Researcher: The target is a CHAD domain-containing protein from Trichoderma.

Target sequence: MSTQPTAAALTDRFSRAYAVLRQKRLVYLREASALQRQTEDPWLVSRGLREVAYELVRVSERLLHLRELMRDCRVDCGVLGEDMESLTLEIEDDFVRLMREAGEVSRGRGAGTQVHHFFWFYGHA

Starting nanobody, numbered sequentially along the chain: QVQLVESGGGLVQAGGSLRLSCAASGRTDDISAMGWFRQAQGKEREFVATILSVLGITYYTNSVKGRFTISRDDATNTVYLQMNSLKPEDTAIYYCAAKGRGNRGSITRPEGYNYWGQGTQVTVSS

This is the structural model for those sequences.
Amino acid sequence: MSTQPTAAALTDRFSRAYAVLRQKRLVYLREASALQRQTEDPWLVSRGLREVAYELVRVSERLLHLRELMRDCRVDCGVLGEDMESLTLEIEDDFVRLMREAGEVSRGRGAGTQVHHFFWFYGHA
Amino acid sequence: QVQLVESGGGLVQAGGSLRLSCAASGRTDDISAMGWFRQAQGKEREFVATILSVLGITYYTNSVKGRFTISRDDATNTVYLQMNSLKPEDTAIYYCAAKGRGNRGSITRPEGYNYWGQGTQVTVSS
Repeated sequence: MSTQPTAAALTDRFSRAYAVLRQKRLVYLREASALQRQTEDPWLVSRGLREVAYELVRVSERLLHLRELMRDCRVDCGVLGEDMESLTLEIEDDFVRLMREAGEVSRGRGAGTQVHHFFWFYGHA
Repeated sequence: QVQLVESGGGLVQAGGSLRLSCAASGRTDDISAMGWFRQAQGKEREFVATILSVLGITYYTNSVKGRFTISRDDATNTVYLQMNSLKPEDTAIYYCAAKGRGNRGSITRPEGYNYWGQGTQVTVSS
């Protein structure tokens, strides 16, 4: 039976989509931790960490798309919007940290990978 | 640790444009977002716009969407607020603000920001 979603039903669907994305971030962070426990080839670890960092960027892209869908549906973003903002900032912190750690692993001690730009365009290039 | 210097405020007629600038210096690698708040006479400081440091995602308060644009120049660690179609209601002191990476407060609330500029006056006459 065809139904038009209510605002409450749309909010629930968006909350579930957000929860999936939050869980994906946690899974990727566990993968990064597992890579860092390896004692083998530092180049393999470094590459793996960079790959995880870019997968996190893809999660942030899906969060942006979700925000746009919520806006298009005129759903009250309230608390969910704040949660999505917070998760996006956490992903940015994760990205910077993982890229720094990847650089440290490949250089031995690392000079500290300073991301000299304080922003990247949303989405990956 | 982080210092913010605003410029570009002034007096403008309704319908006009102004561009605010905010240059960040010091530990700019600690900044997760930069943005603008404004405070009209007798009112609380309110969120205007912010831009995230890594992904460049922008957020705007509803009353400025379509009229104001936030942008940044990575080479100079400077954030801009282009204000078009200005209204008398936009009259306020505009503050640049920067969020530290450890701050868990909302990007739309002053408590979410660690570093503040001194403010620049924008006055829109009818």

Modeller: All structures and binding outcomes here are computed predictions, not measurements.

Researcher: What does Y59R, in the binder's CDR2, do?

Modeller: It is predicted to impair binding. Y59 rests against target R67 and E85, whereas the variant cannot be placed reliably. Arginine may be repelled by the similarly charged R67.

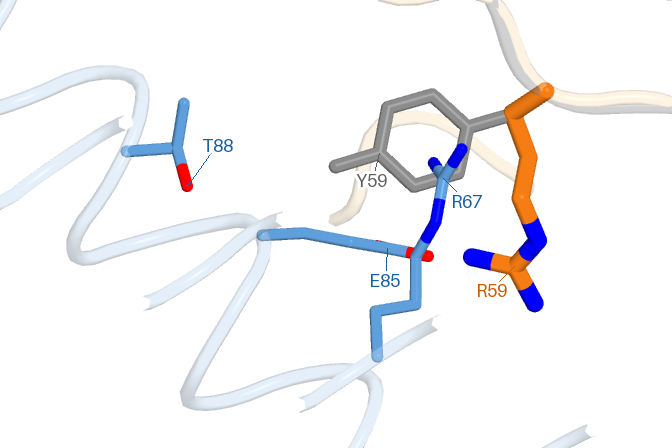
Y59R overlaid on the earlier pose, with the old side chain gray, the new one orange, and target R67, E85 and T88 blue. Dashes in these pictures mark polar contacts in a single prediction; a bond that most other predictions lack is treated as absent in the text.

Researcher: And I57Q, in the same loop?

Modeller: That is a better predicted binder and becomes the best design so far. Isoleucine contacts target L64. Glutamine keeps that contact and hydrogen-bonds to target S60's side chain and backbone, so its amide probably suits this partly polar spot. The pose shifts, trading some packing for hydrogen bonds from binder N62 and S106 to target R71 and E85, respectively.

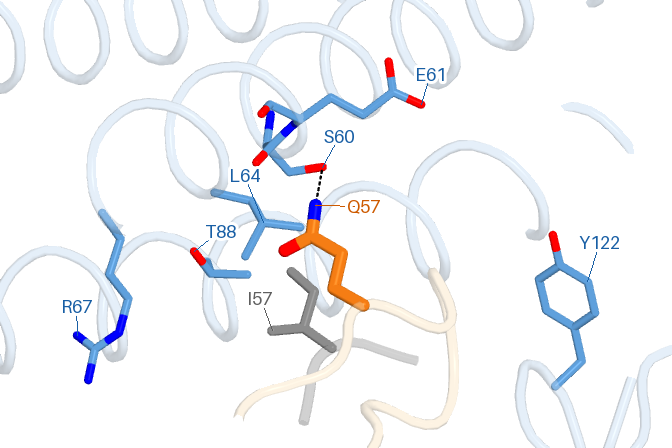
I57Q beside target S60, E61 and L64.

Researcher: What about S53D and Y59L in CDR2, with S106I in CDR3?

Modeller: Predicted binding is far worse, and no reliable pose emerges. Previously, binder S53 meets target W120, Y59 lies against target L64 and R67, and S106 hydrogen-bonds to target E85. Isoleucine lacks serine's hydroxyl, but any of the substitutions could be responsible.

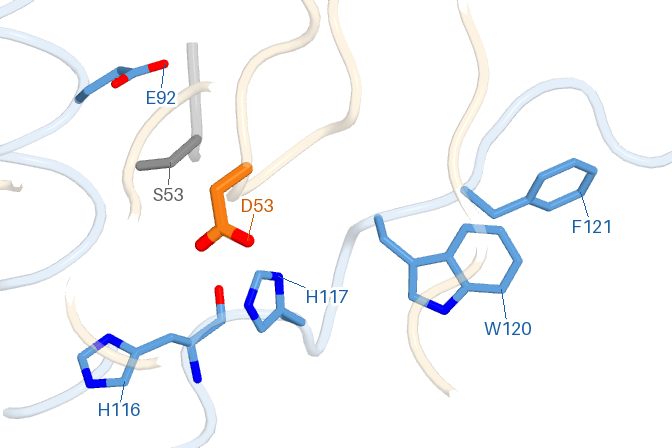
S53D near target E92, H117 and W120.

Researcher: How do D29I in CDR1 and Q57N fare?

Modeller: They make a poorer predicted binder. Binder residue 29 only grazes the target either way. N57 still touches target L64 but loses the S60 hydrogen bonds, plausibly because asparagine is shorter, though its effect is not isolated.

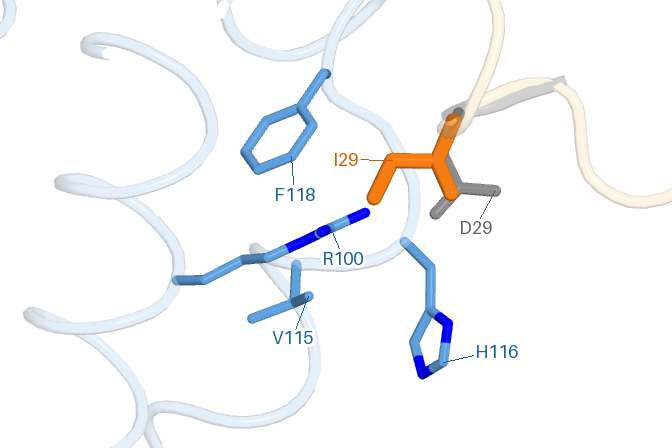
D29I near target R100, V115 and F118, with the old binder overlaid on the new pose.

Researcher: Suppose the binder takes I31Y, V54A and R101N, one in each CDR?

Modeller: It is predicted to bind much worse, with no dependable placement. I31 has no stable contact to lose, but V54 nestles against target E92, F95 and V96, and R101 forms a salt bridge with target D93. Lost packing and lost charge could both matter.

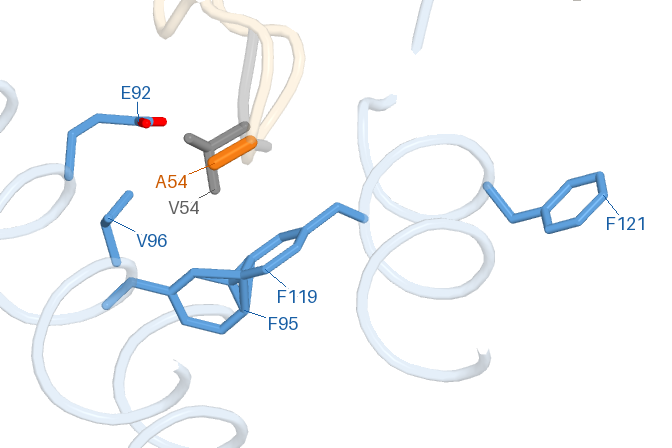
V54A beside target E92, F95 and V96.

Researcher: What happens with S32L alone, in CDR1?

Modeller: Predicted binding is greatly impaired. Serine merely brushes target E92, yet leucine leaves the pose unresolved. There may be too little room for a larger side chain.

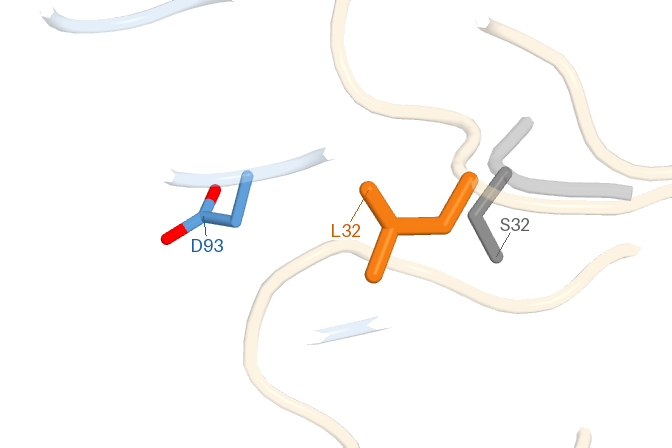
S32L near target D93.

Researcher: And the binder pair D29F and R101F?

Modeller: This is a far poorer predicted binder, lacking a trustworthy pose. D29 only skims target F119, while R101 pairs with target D93. Phenylalanine cannot replace that salt bridge, a possible explanation that this trial does not separate from D29F.

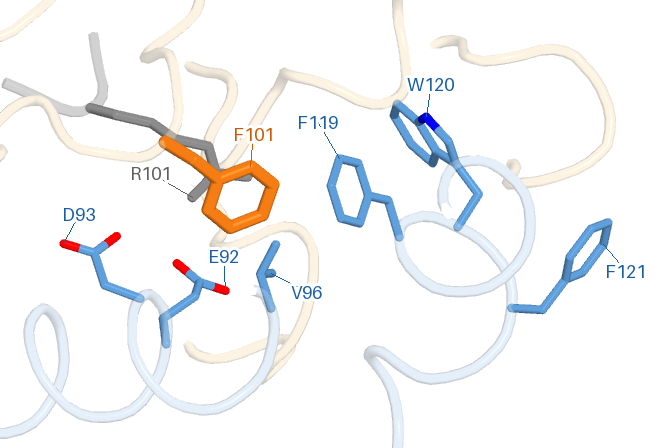
R101F near target E92, D93 and V96.

Researcher: What comes of D29P with R104Y, in CDR3?

Modeller: They are predicted to improve binding greatly, and both carry forward. Binder R104 has no steady partner in the preceding design. Y104 lies across target S86, L89, E90 and D93, hydrogen-bonding to D93 and, through its backbone, to S86. A ring tipped with a hydroxyl seems suited to this mixed hydrophobic and acidic patch. The pose shifts, and binder R109 gains a salt bridge to target E82. P29 makes no lasting contact, though it could contribute indirectly.

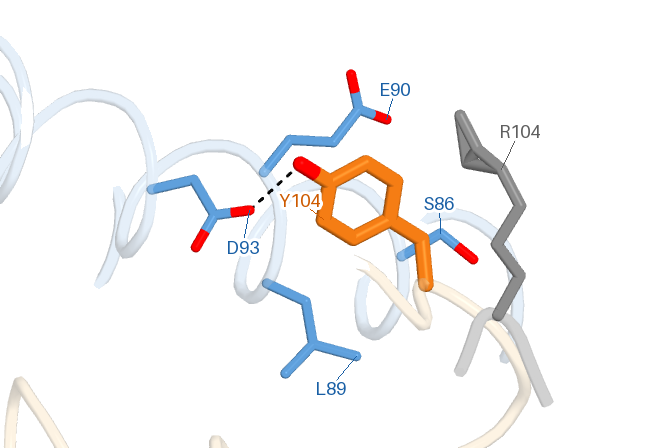
R104Y beside target S86, L89, E90 and D93.

Researcher: What about L55V in CDR2 with R109W in CDR3?

Modeller: The variant is predicted to bind far worse. V55 keeps the backbone hydrogen bond to target E92 but loses leucine's packing there, and W109 gives up the salt bridge to target E82. In the shifted pose, binder Q57 also loses its bond to target S60's side chain.

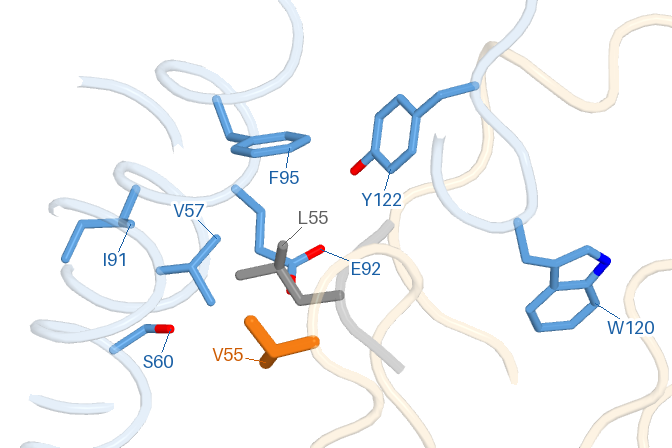
L55V near target I91, E92 and F95.

Researcher: And L52K, S53Y and T108S in the binder?

Modeller: Together they are predicted to impair binding. K52 keeps leucine's contact with target E92, adds L89 and hydrogen-bonds to T88, while binder positions 53 and 108 remain marginal. However, the pose moves and binder Q57 loses its bond to target S60's backbone, which may outweigh the additions.

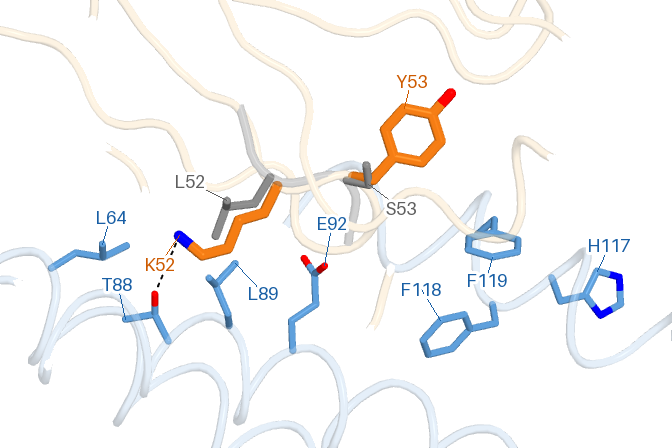
L52K and S53Y near target T88, L89, E92 and F118.

Researcher: How does the binder respond to S32Y with Q57F?

Modeller: It becomes a much poorer predicted binder, with no settled pose. Phenylalanine cannot make glutamine's side-chain hydrogen bonds to target S60, and tyrosine may crowd the spot where serine grazes target E92.

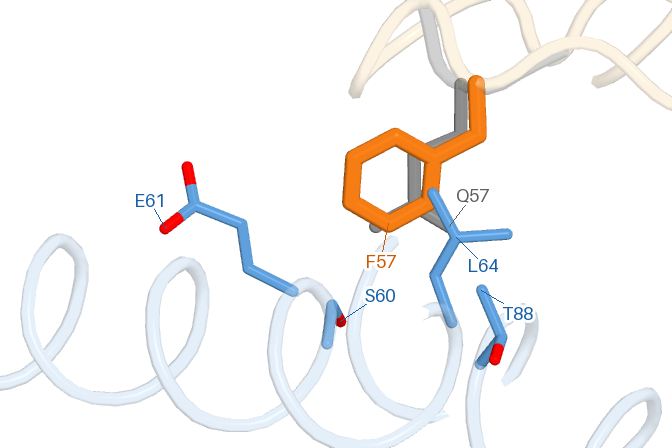
Q57F beside target S60, E61 and L64.

Researcher: What do P29D, G56K and I107L do across the CDRs?

Modeller: They are predicted to improve binding, giving the best design so far. Neither the restored D29 nor K56 holds a steady contact. L107, like isoleucine, touches target E85 and L89, with a backbone hydrogen bond to E85. These local contacts do not explain the gain, but a shift in pose might. Binder L55 now reaches target I91, R101 meets target E92, and G105 bonds backbone to backbone with target S86, although Y104 loses its bond there.

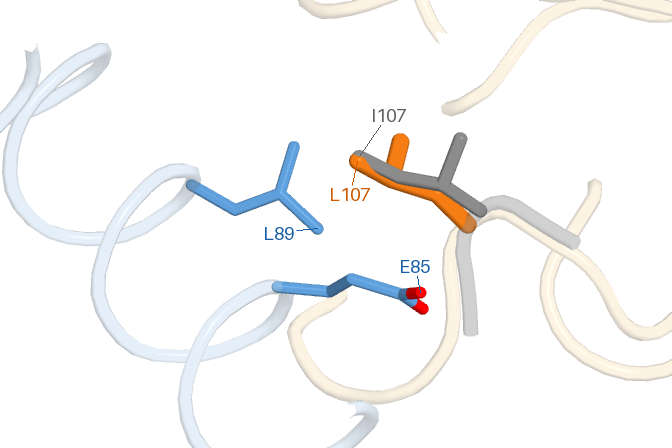
I107L beside target E85 and L89.

Researcher: What follows from binder substitutions L52H, V54R and R101N?

Modeller: Binding is predicted to be far worse, and the pose is uncertain. L52 makes only glancing contacts, but V54R puts a long, charged side chain by hydrophobic target F95 and V96. R101N also removes salt bridges to target E92 and D93. Either could be costly.

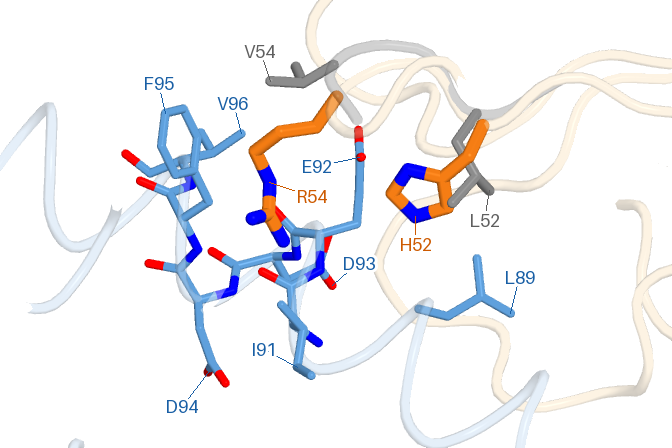
V54R and L52H overlaid on the earlier pose, near target L89, E92, F95 and V96.

Researcher: And S106N with L107R, in CDR3?

Modeller: The pair gives a poorer predicted binder. Binder residue 106 switches its hydrogen bond from target E85 to E82. R107 gains a salt bridge to target E85, but loses leucine's contact with L89 and approaches the positive R67. Repulsion and lost packing may outweigh the new bridge.

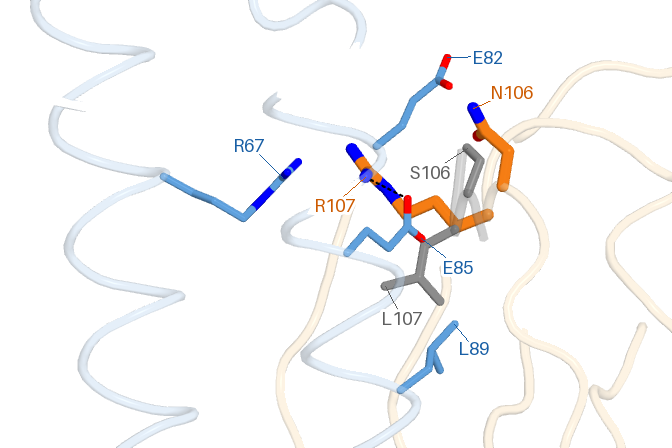
L107R and S106N near target R67, E82, E85 and L89.

Researcher: What does S32A do in CDR1?

Modeller: Predicted binding is about unchanged, so serine stays. Both residues lightly touch target L89 and E92. Taken with S32L, this suggests that small size matters more than the hydroxyl.

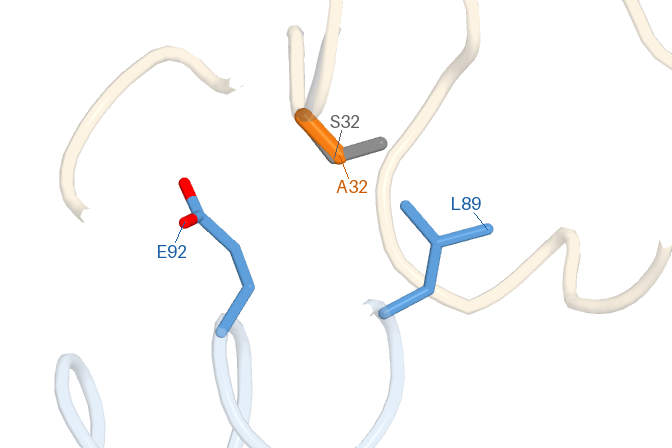
S32A near target L89 and E92, with the old binder overlaid on the new pose.

Researcher: And binder S32H together with R101D?

Modeller: They are predicted to impair binding severely. The binder adopts a different pose, with H32 hydrogen-bonding to target E51 and D101 pairing with target R50. Reversing the charge that faced target E92 and D93 may disfavor the earlier pose, as may histidine's bulk.

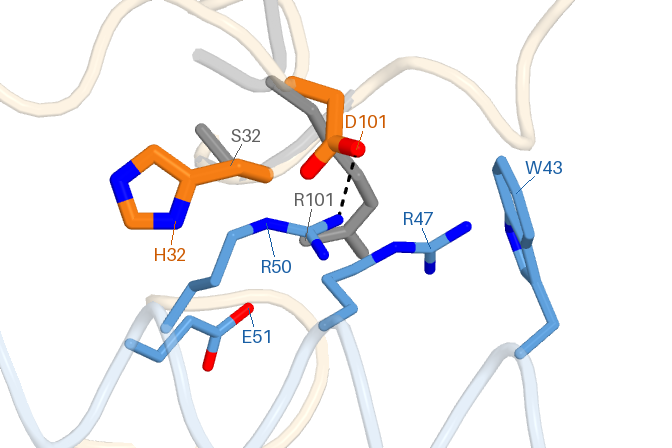
R101D and S32H near target R50 and E51, with the old binder overlaid on the new pose.

Researcher: How about Q57I, Y104R and N114T in the binder?

Modeller: That variant is predicted to bind much worse. I57 retains packing but loses the hydrogen bonds to target S60. R104 forms a salt bridge with target D93 but loses tyrosine's contact with L89. Binder residue 114 has no stable contact either way, so the reversions are the likelier causes.

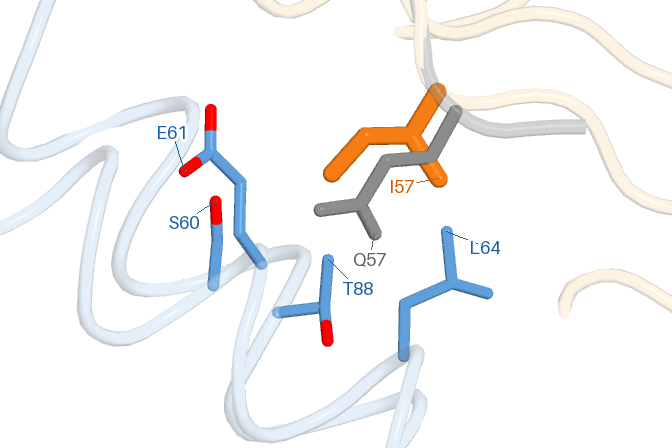
Q57I beside target S60, E61 and L64.

Researcher: What about Y59F, in CDR2?

Modeller: It is a comparable predicted binder, and tyrosine stays. F59 still rests against target R67, though its L64 contact goes, as does the salt bridge from binder K65 to target E68. The hydroxyl appears dispensable.

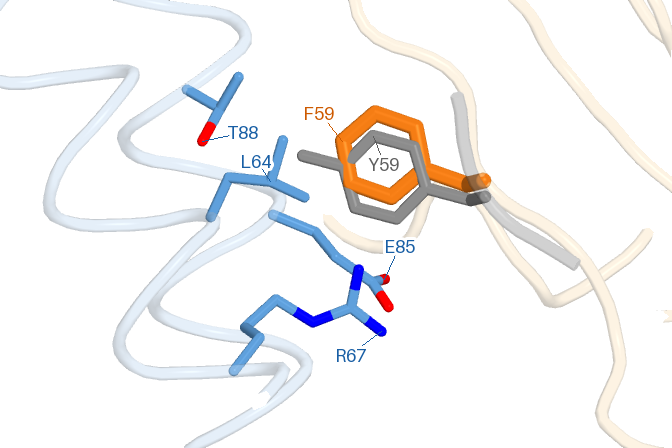
Y59F near target L64, R67 and E85.

Researcher: Which design is best overall?

Modeller: The one carrying G56K, I57Q, R104Y and I107L, which is predicted to bind far better than the start.

Its sequence: QVQLVESGGGLVQAGGSLRLSCAASGRTDDISAMGWFRQAQGKEREFVATILSVLKQTYYTNSVKGRFTISRDDATNTVYLQMNSLKPEDTAIYYCAAKGRGNYGSLTRPEGYNYWGQGTQVTVSS

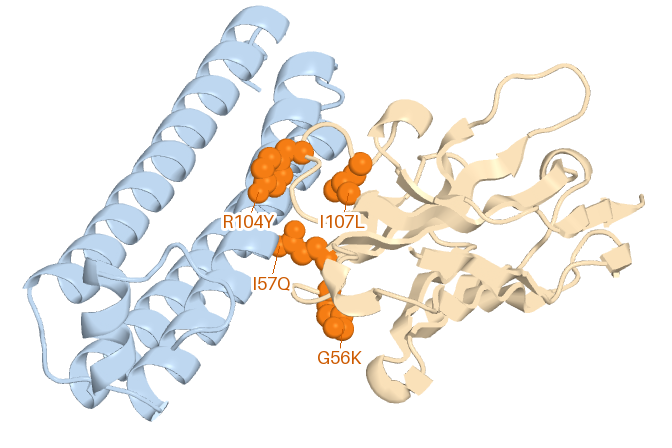
The final complex, with the target pale blue, the binder pale orange and side chains that differ from the start as orange spheres.

Researcher: What does this target want from a binder?

Modeller: The predictions favor CDR2 and CDR3 covering a helical, largely acidic surface with both packing and polar contacts. In CDR2, they favor glutamine at 57 for target S60, the only improvement isolated by a single substitution. They also favor hydrophobic V54 and L55 around target I91, E92, F95 and V96, and an aromatic ring at 59 against target R67.

In CDR3, the evidence comes from combined substitutions. It favors tyrosine at 104 and an aliphatic residue at 107 over target L89, serine at 106 for target E85, arginine at 101 for target E92 and D93, and arginine at 109 for target E82.

The predictions argue against bulk at binder position 32, positive side chains at 59 or 107 near target R67, and removing the positive charge at 101.